Fitting a nanobody to a YciI family protein

The chemical problem at this site is to cover aromatic and aliphatic side chains while accommodating the charged groups among them. The surface, formed by helices, strands and loops, belongs to a YciI family protein from Demequina, possibly one domain of it.

Target sequence: MPAFLIAAHHRGDNPFNLAVDKDPVWADLVALDTDLREAGALIFSRGLHGPDATVSMRIASDLTLAEAPGPLQDEEHWLSGMWLLECADMDEALAWGRRAARAHRCDVEVRPFQGPIPGLTEAAHRASGR

Starting nanobody: QVQLQESGGGLVQAGGSLRLSCKASGIILSDYITTWYRQAPGKERELVALIETGGGTATVDSVKGRFTISRDNVQNTVYLEMNNLKPEDTAVYYCNAFNPFELLKYWGQGTQVTVSS

Folding the sequences together gives this model.
């Protein structure tokens, strides 16, 4: 079964930050998690620390490294977390991506893995106690 | 066990200042979106300010320029600096920690802020 990354990207003006009541966000995220687990599609979900905890390393043609605090590309729009899915195809992954974006009120990218990951779903079920 | 402990509330005259603290045990606050809410008697609870896991902050318009949220990761504590306080700022202030990916949320017990005219 193919695997997909739903990468959440945060920005300061996310609808999440603008919402005066987080109870609907919580309810939508619980519903998403419930439905993902019932479909057997969720491998895991995890948040990441932001730009302040990031170190970038740029490789030169002579193989020397330039290391710097902060992300490689965009300090105002950064990878904040992810859902790792195993589902039938890209159309299903996109449907989950739309729900994740709406539930979290944040931007997402949906990206397929280059190939299937053998045994990944079974390992995730053991870790979750399911 | 997870605990959020608010402190720093009290009685203050209009124009005064207070610093609220939310100290966490059992979790690392930098893994959470931390939010200050307030609730005045007979009113709905409302968001005041938040700090993201990455350190970015947001405040509602009614307190913008007067309140500042910050985090000390060494002390595992989030602060709300409240300046130029007004009687309408009178409320119980609550700390909330929220992780949308692990679906964890925790509330403190609240601290009373009373601003006399």
């Amino acid at each position: 079964m193919p695997a997909f990354l739903i990468a959440a990207h945060h920005r300061g003006d996310n609808p999440f930050n603008l919402a005066v009541d987080k109870d609907p966000v919580w309810a939508d995220l619980v519903a998403l998690d419930t439905d993902l687990r019932e479909a057997g599609a969720l491998i895991f979900s995890r948040g990441l620390h932001g730009p302040d905890a990031t170190v970038s390393m740029r490789i030169a043609s002579d193989l020397t490294l330039a290391e710097a605090p902060g992300p490689l590309q965009d300090e105002e729009h950064w990878l904040s977390g992810m859902w790792l899915l195993e589902c039938a195809d890209m159309d299903e992954a996109l449907a989950w991506g739309r729900r994740a974006a709406r539930a979290h009120r944040c931007d997402v990218e949906v990206r397929p893995f280059q190939g299937p990951i053998p045994g990944l779903t079974e390992a995730a079920h053991r870790a979750s106690g399911r | 066990q997870v605990q959020l402990q608010e402190s720093g509330g009290g009685l203050v005259q209009a124009g005064g200042s207070l610093r609220l603290s939310c100290k966490a045990s059992g979790i690392i606050l930098s893994d959470y979106i931390t939010t200050w809410y307030r609730q005045a008697p007979g009113k709905e609870r409302e968001l005041v300010a938040l700090i993201e896991t990455g350190g970015g902050t947001a405040t509602v318009d009614s307190v913008k320029g007067r309140f500042t949220i910050s985090r000390d990761n060494v002390q595992n504590t989030v602060y709300l600096e409240m300046n130029n306080l007004k009687p309408e700022d009178t409320a119980v202030y609550y700390c909330n920690a929220f992780n949308p990916f692990e679906l964890l949320k925790y509330w403190g017990q609240g601290t009373q802020v009373t601003v006399s005219s």

Numbering runs sequentially along each chain, without an antibody scheme, and every replacement is in the binder. All structures and outcomes are computed, so scoring above or below reflects a predicted interface, not a measured affinity.

Problem: How does the first trial fare, with S30G in CDR1 and G54N in CDR2?

Solution: It scores far below the starting design, which is kept. Binder S30 originally makes a backbone hydrogen bond to target H49, while G54 only grazes the target. The variant has no reliable pose, so contacts cannot explain the drop.

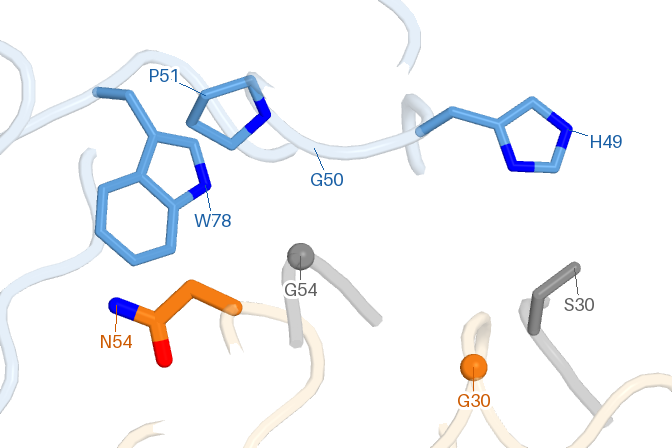
S30G and G54N near target H49, G50, P51 and W78, with old side chains gray, new ones orange and target residues blue. Here and below, any dashes link polar atoms that lie close in one sampled model; a bond that most other predictions lack is treated as absent in the text.

Problem: What comes of D31E and I33T, both in CDR1?

Solution: The pair scores above the start and is carried forward. Glutamate keeps the hydrogen bond to target H49 and adds packing, plausibly through its extra methylene. Threonine still rests against target F16, and binder R45 gains a salt bridge to target D23. Neither replacement is tested alone.

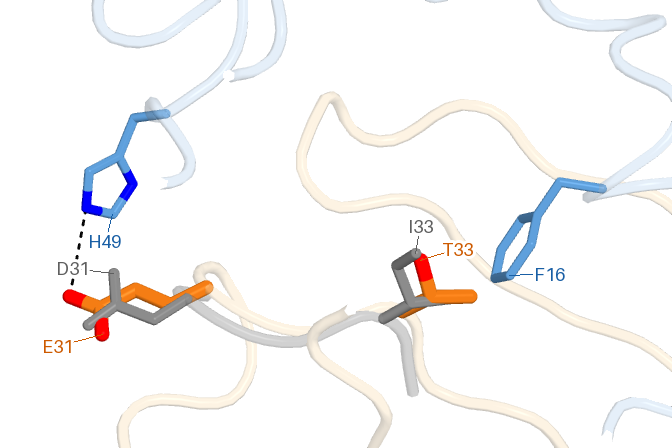
D31E and I33T with target F16 and H49.

Problem: What happens with T33V in CDR1, L50S in CDR2, and P100H and K105F in CDR3?

Solution: This trial scores far below the best design so far and is dropped. The original residues contact target F16, N17, H104 and W26, respectively. With four changes and no dependable pose, the cause remains open.

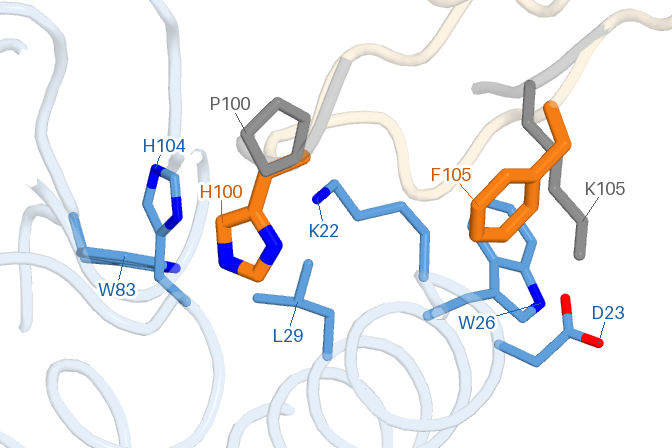
P100H and K105F, laid onto the earlier design's pose, near target K22, D23, W26, L29, W83 and H104.

Problem: How do L103I and K105R in CDR3 compare?

Solution: They score about level with the best design so far, which stays. Isoleucine retains leucine's contacts with target W26, L29 and D33 and adds V30. Arginine stays against W26 and forms a salt bridge with target D23. Binder F101 loses target M82, which may offset these gains.

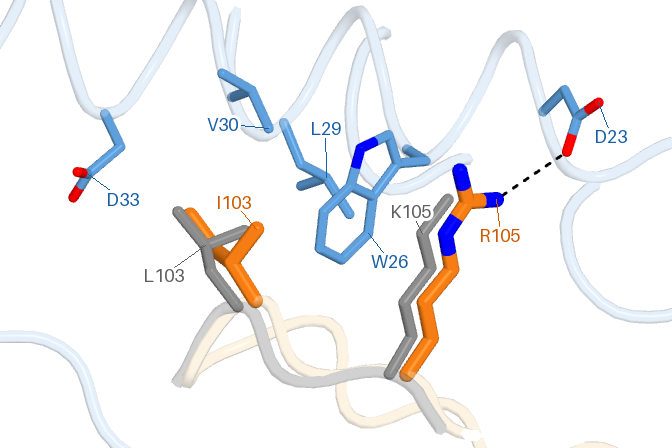
L103I and K105R with target D23, W26, L29, V30 and D33.

Problem: And if L103I comes with E31D in CDR1?

Solution: The variant scores below the best design so far and is set aside. Aspartate preserves the hydrogen bond and packing with target H49, isoleucine again adds target V30, and binder R71 and K105 gain salt bridges to target D52 and D23. These contacts do not account for the decline.

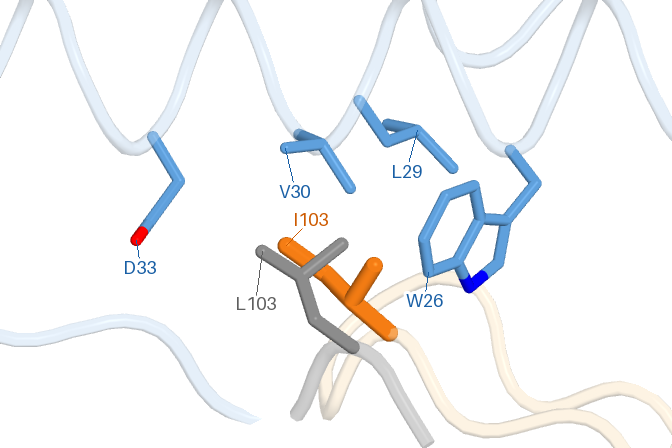
L103I with target W26, L29, V30 and D33.

Problem: What do the neighbouring CDR3 replacements P100L and L104F do?

Solution: Together they score far below the best design so far, and neither is kept from this trial. Binder P100 lies against target H104 beforehand, and binder L104 just brushes target W26. No trustworthy pose emerges to show what changes.

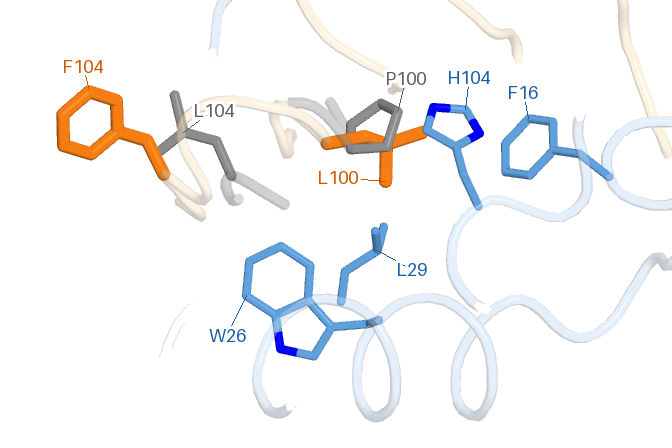
P100L and L104F near target F16, W26, L29 and H104.

Problem: What about T33I in CDR1 with F98M, P100L and L103I in CDR3?

Solution: All four are adopted, as the trial scores above the best design so far. The pose shifts. Binder F98 has covered target F16, K22, V25, W26 and L29, whereas methionine touches only W26. Binder L100 leaves proline's partner, target H104, and takes over F16, W26 and L29, so the smaller residue at 98 may make room for it. I103 adds target V30, while I33 now only skims target F16 and K22.

Binder Y37 gains a hydrogen bond to target D23, and binder L50 meets target V20 and K22. Binder E31 loses target H49, and binder R45 loses its salt bridge. The credit belongs to the combination.

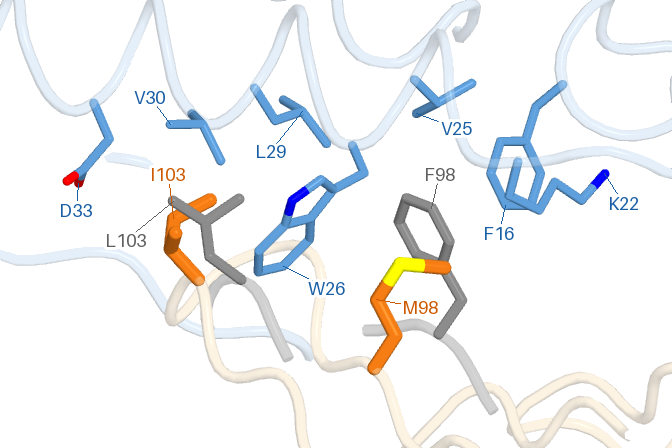
F98M and L103I with target F16, K22, V25, W26, L29, V30 and D33.

Problem: Where does S30R in CDR1 lead, alongside L100V, F101Y and K105D in CDR3?

Solution: The result scores far below the best design so far and is discarded. Binder S30 hardly contacts the target, but L100 and K105 lie on target W26, and F101 nestles among target A8, R46, G47, G81, M82, W83 and H104. A hydroxyl there, or an acid near target D23, could be unwelcome, though the pose is too uncertain to tell.

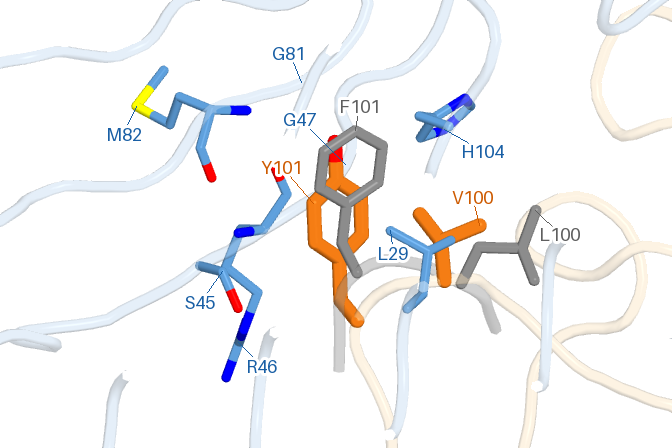
L100V and F101Y, laid onto the earlier design's pose, near target L29, S45, R46, G47, G81, M82 and H104.

Problem: What is the effect of N99G and I103V in CDR3?

Solution: They score far below the best design so far and are not retained. Valine, a carbon shorter, keeps target L29, V30 and D33 but loses W26. Position 99 stays marginal to the interface, although glycine may loosen the loop. New contacts, including a hydrogen bond from binder E102 to the target G47 backbone, evidently do not compensate.

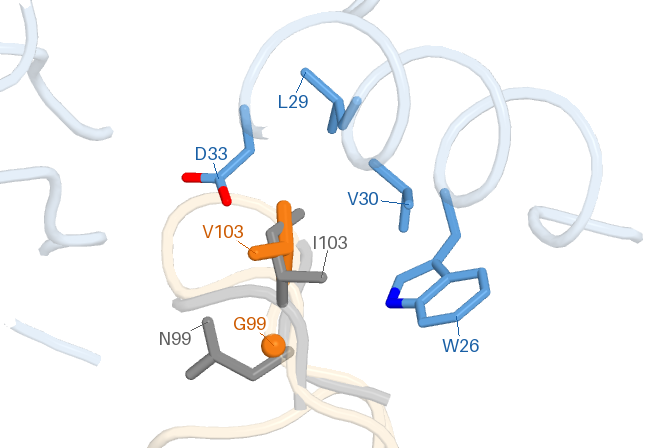
N99G and I103V with target W26, L29, V30 and D33.

Problem: How does the design respond to S30E in CDR1, T59R in CDR2, and N99D and L104F in CDR3?

Solution: It scores far below the best design so far, which stands. All four original residues make only glancing contact. Binder E30 now meets target H49 and F104 meets target R130, while R59 and D99 remain peripheral. The contacts leave the loss unexplained.

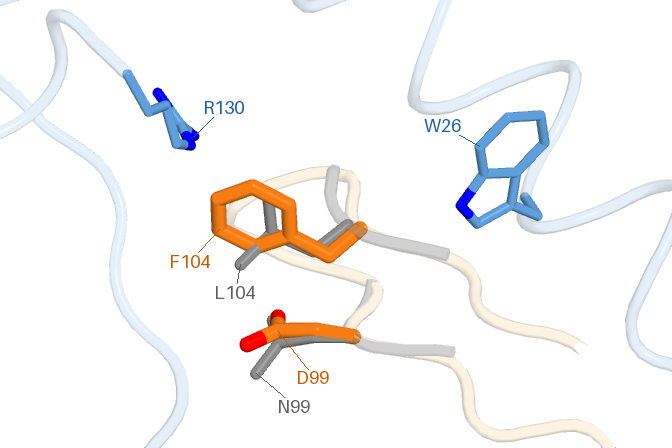
N99D and L104F with target W26 and R130.

Problem: What follows from A58W in CDR2 and E102Y in CDR3?

Solution: This pair scores far below the best design so far and is left behind. Tryptophan touches target V20, as alanine does. Tyrosine trades the salt bridge with target R46 for a hydrogen bond, and binder Y37 loses its bond to target D23. Giving up the charge pair is a plausible cost.

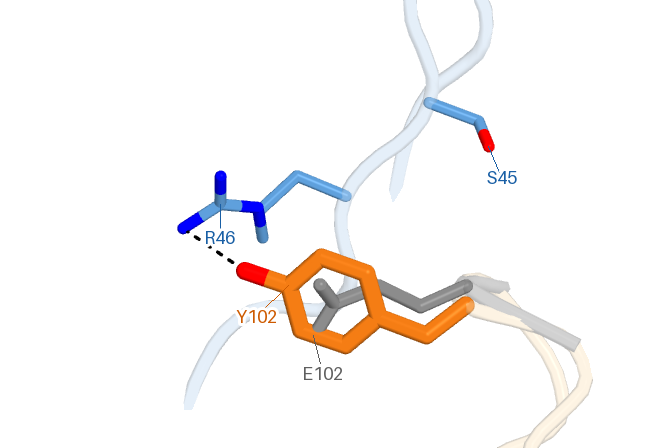
E102Y with target S45 and R46.

Problem: How does A58T in CDR2 perform with F101Y, E102H and I103M in CDR3?

Solution: Scoring far below the best design so far, the set goes no further. Threonine lets go of target V20. Tyrosine occupies much the same pocket as phenylalanine, adding a hydrogen bond to target H104 but losing M82. Histidine touches target R46 without a salt bridge, and methionine misses target W26. Any of these losses could contribute.

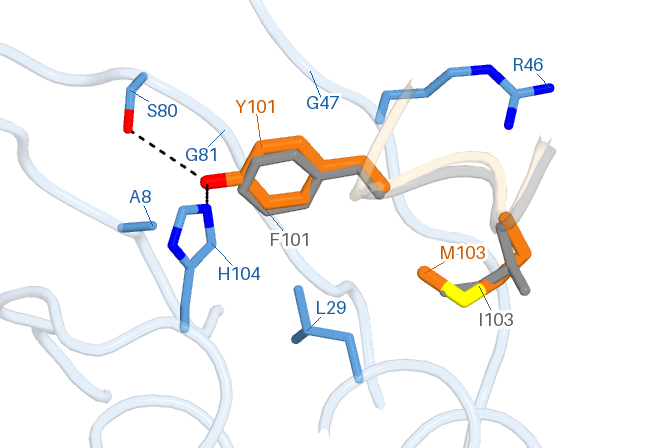
F101Y and I103M with target A8, L29, R46, G47, S80, G81 and H104.

Problem: What results from L50I in CDR2 and K105R in CDR3?

Solution: The trial scores above the best design so far, and both replacements are carried forward. Isoleucine keeps leucine's contacts with target V20 and K22. Arginine remains on target W26 and adds a salt bridge to D23, a sensible match for an aromatic ring beside an acid. Yet K105R also appears in a trial that scores level, so the gain may depend on isoleucine or the shifted pose.

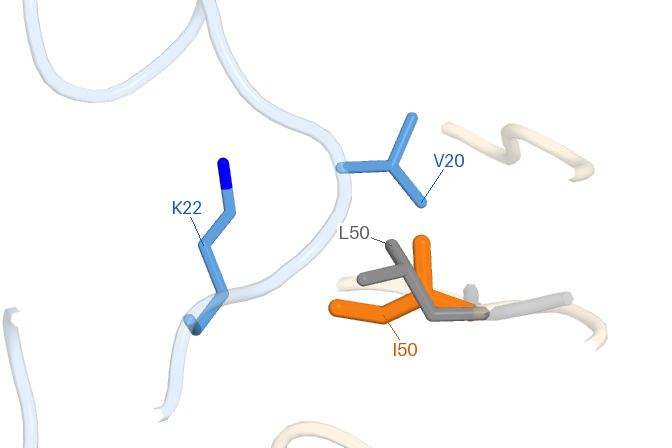
L50I with target V20 and K22.

Problem: What happens when CDR3 receives M98N and F101Q?

Solution: The design scores far below the best design so far and is not taken up. Polar amides replace the methionine on target W26 and the ring in the pocket by target M82 and W83. Lost hydrophobic burial is a reasonable guess, but no credible pose is available to check it.

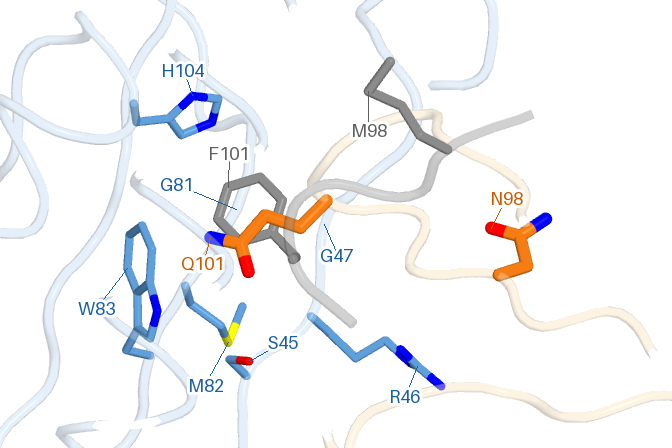
M98N and F101Q near target S45, R46, G47, G81, M82, W83 and H104.

Problem: How do L100Y and E102W in CDR3 turn out?

Solution: They score far below the best design so far, which remains in place. Tyrosine keeps leucine's partners and adds target K22 and V25, but tryptophan cannot form the salt bridge with target R46. Binder L47 and I50 also lose target D21 and V20, respectively, perhaps displaced by the added bulk.

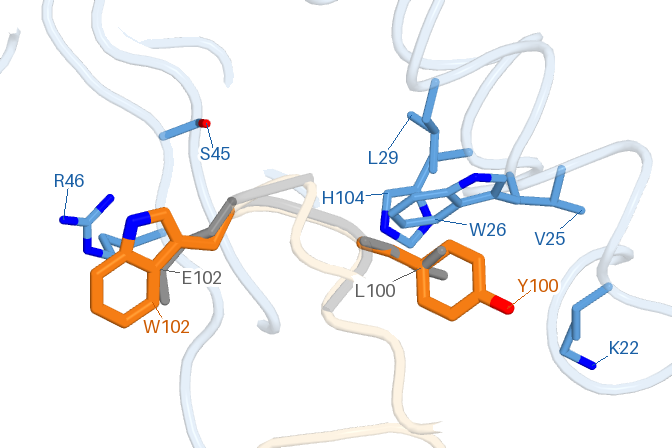
L100Y and E102W with target K22, V25, W26, L29, S45, R46 and H104.

The best design overall scores far above the start and has a confidently predicted interface. It carries D31E, L50I, F98M, P100L, L103I and K105R.

Final nanobody: QVQLQESGGGLVQAGGSLRLSCKASGIILSEYITTWYRQAPGKERELVAIIETGGGTATVDSVKGRFTISRDNVQNTVYLEMNNLKPEDTAVYYCNAMNLFEILRYWGQGTQVTVSS

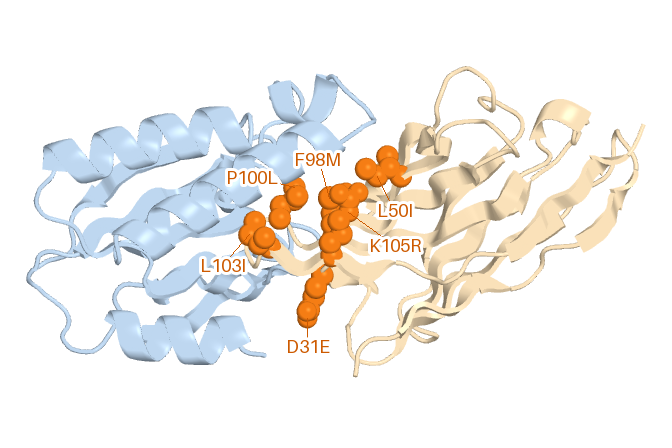
The whole final complex, with the target pale blue, the binder pale orange and side chains that differ from the start as orange spheres.

For this target, the predictions favor an interface carried mainly by CDR3. Binder F101 supplies a nonpolar ring for the pocket around target A8, M82, W83 and H104, plus a backbone hydrogen bond to target S45. Flexible or branched hydrophobic side chains, binder M98, L100 and I103, together cover target F16, W26, L29 and V30. Charges are matched at the edges, with binder E102 against target R46, binder R105 against target D23 and binder E52 against target K22. Binder Y37 also hydrogen bonds to D23, while nonpolar binder L47, I50 and A58 surround target V20.

The predictions disfavor designs with tyrosine or glutamine at binder position 101, no acid at 102, valine or methionine at 103, or phenylalanine at 104. Each comes with other replacements, so these are patterns rather than isolated effects, and additional contacts alone do not ensure a better predicted interface.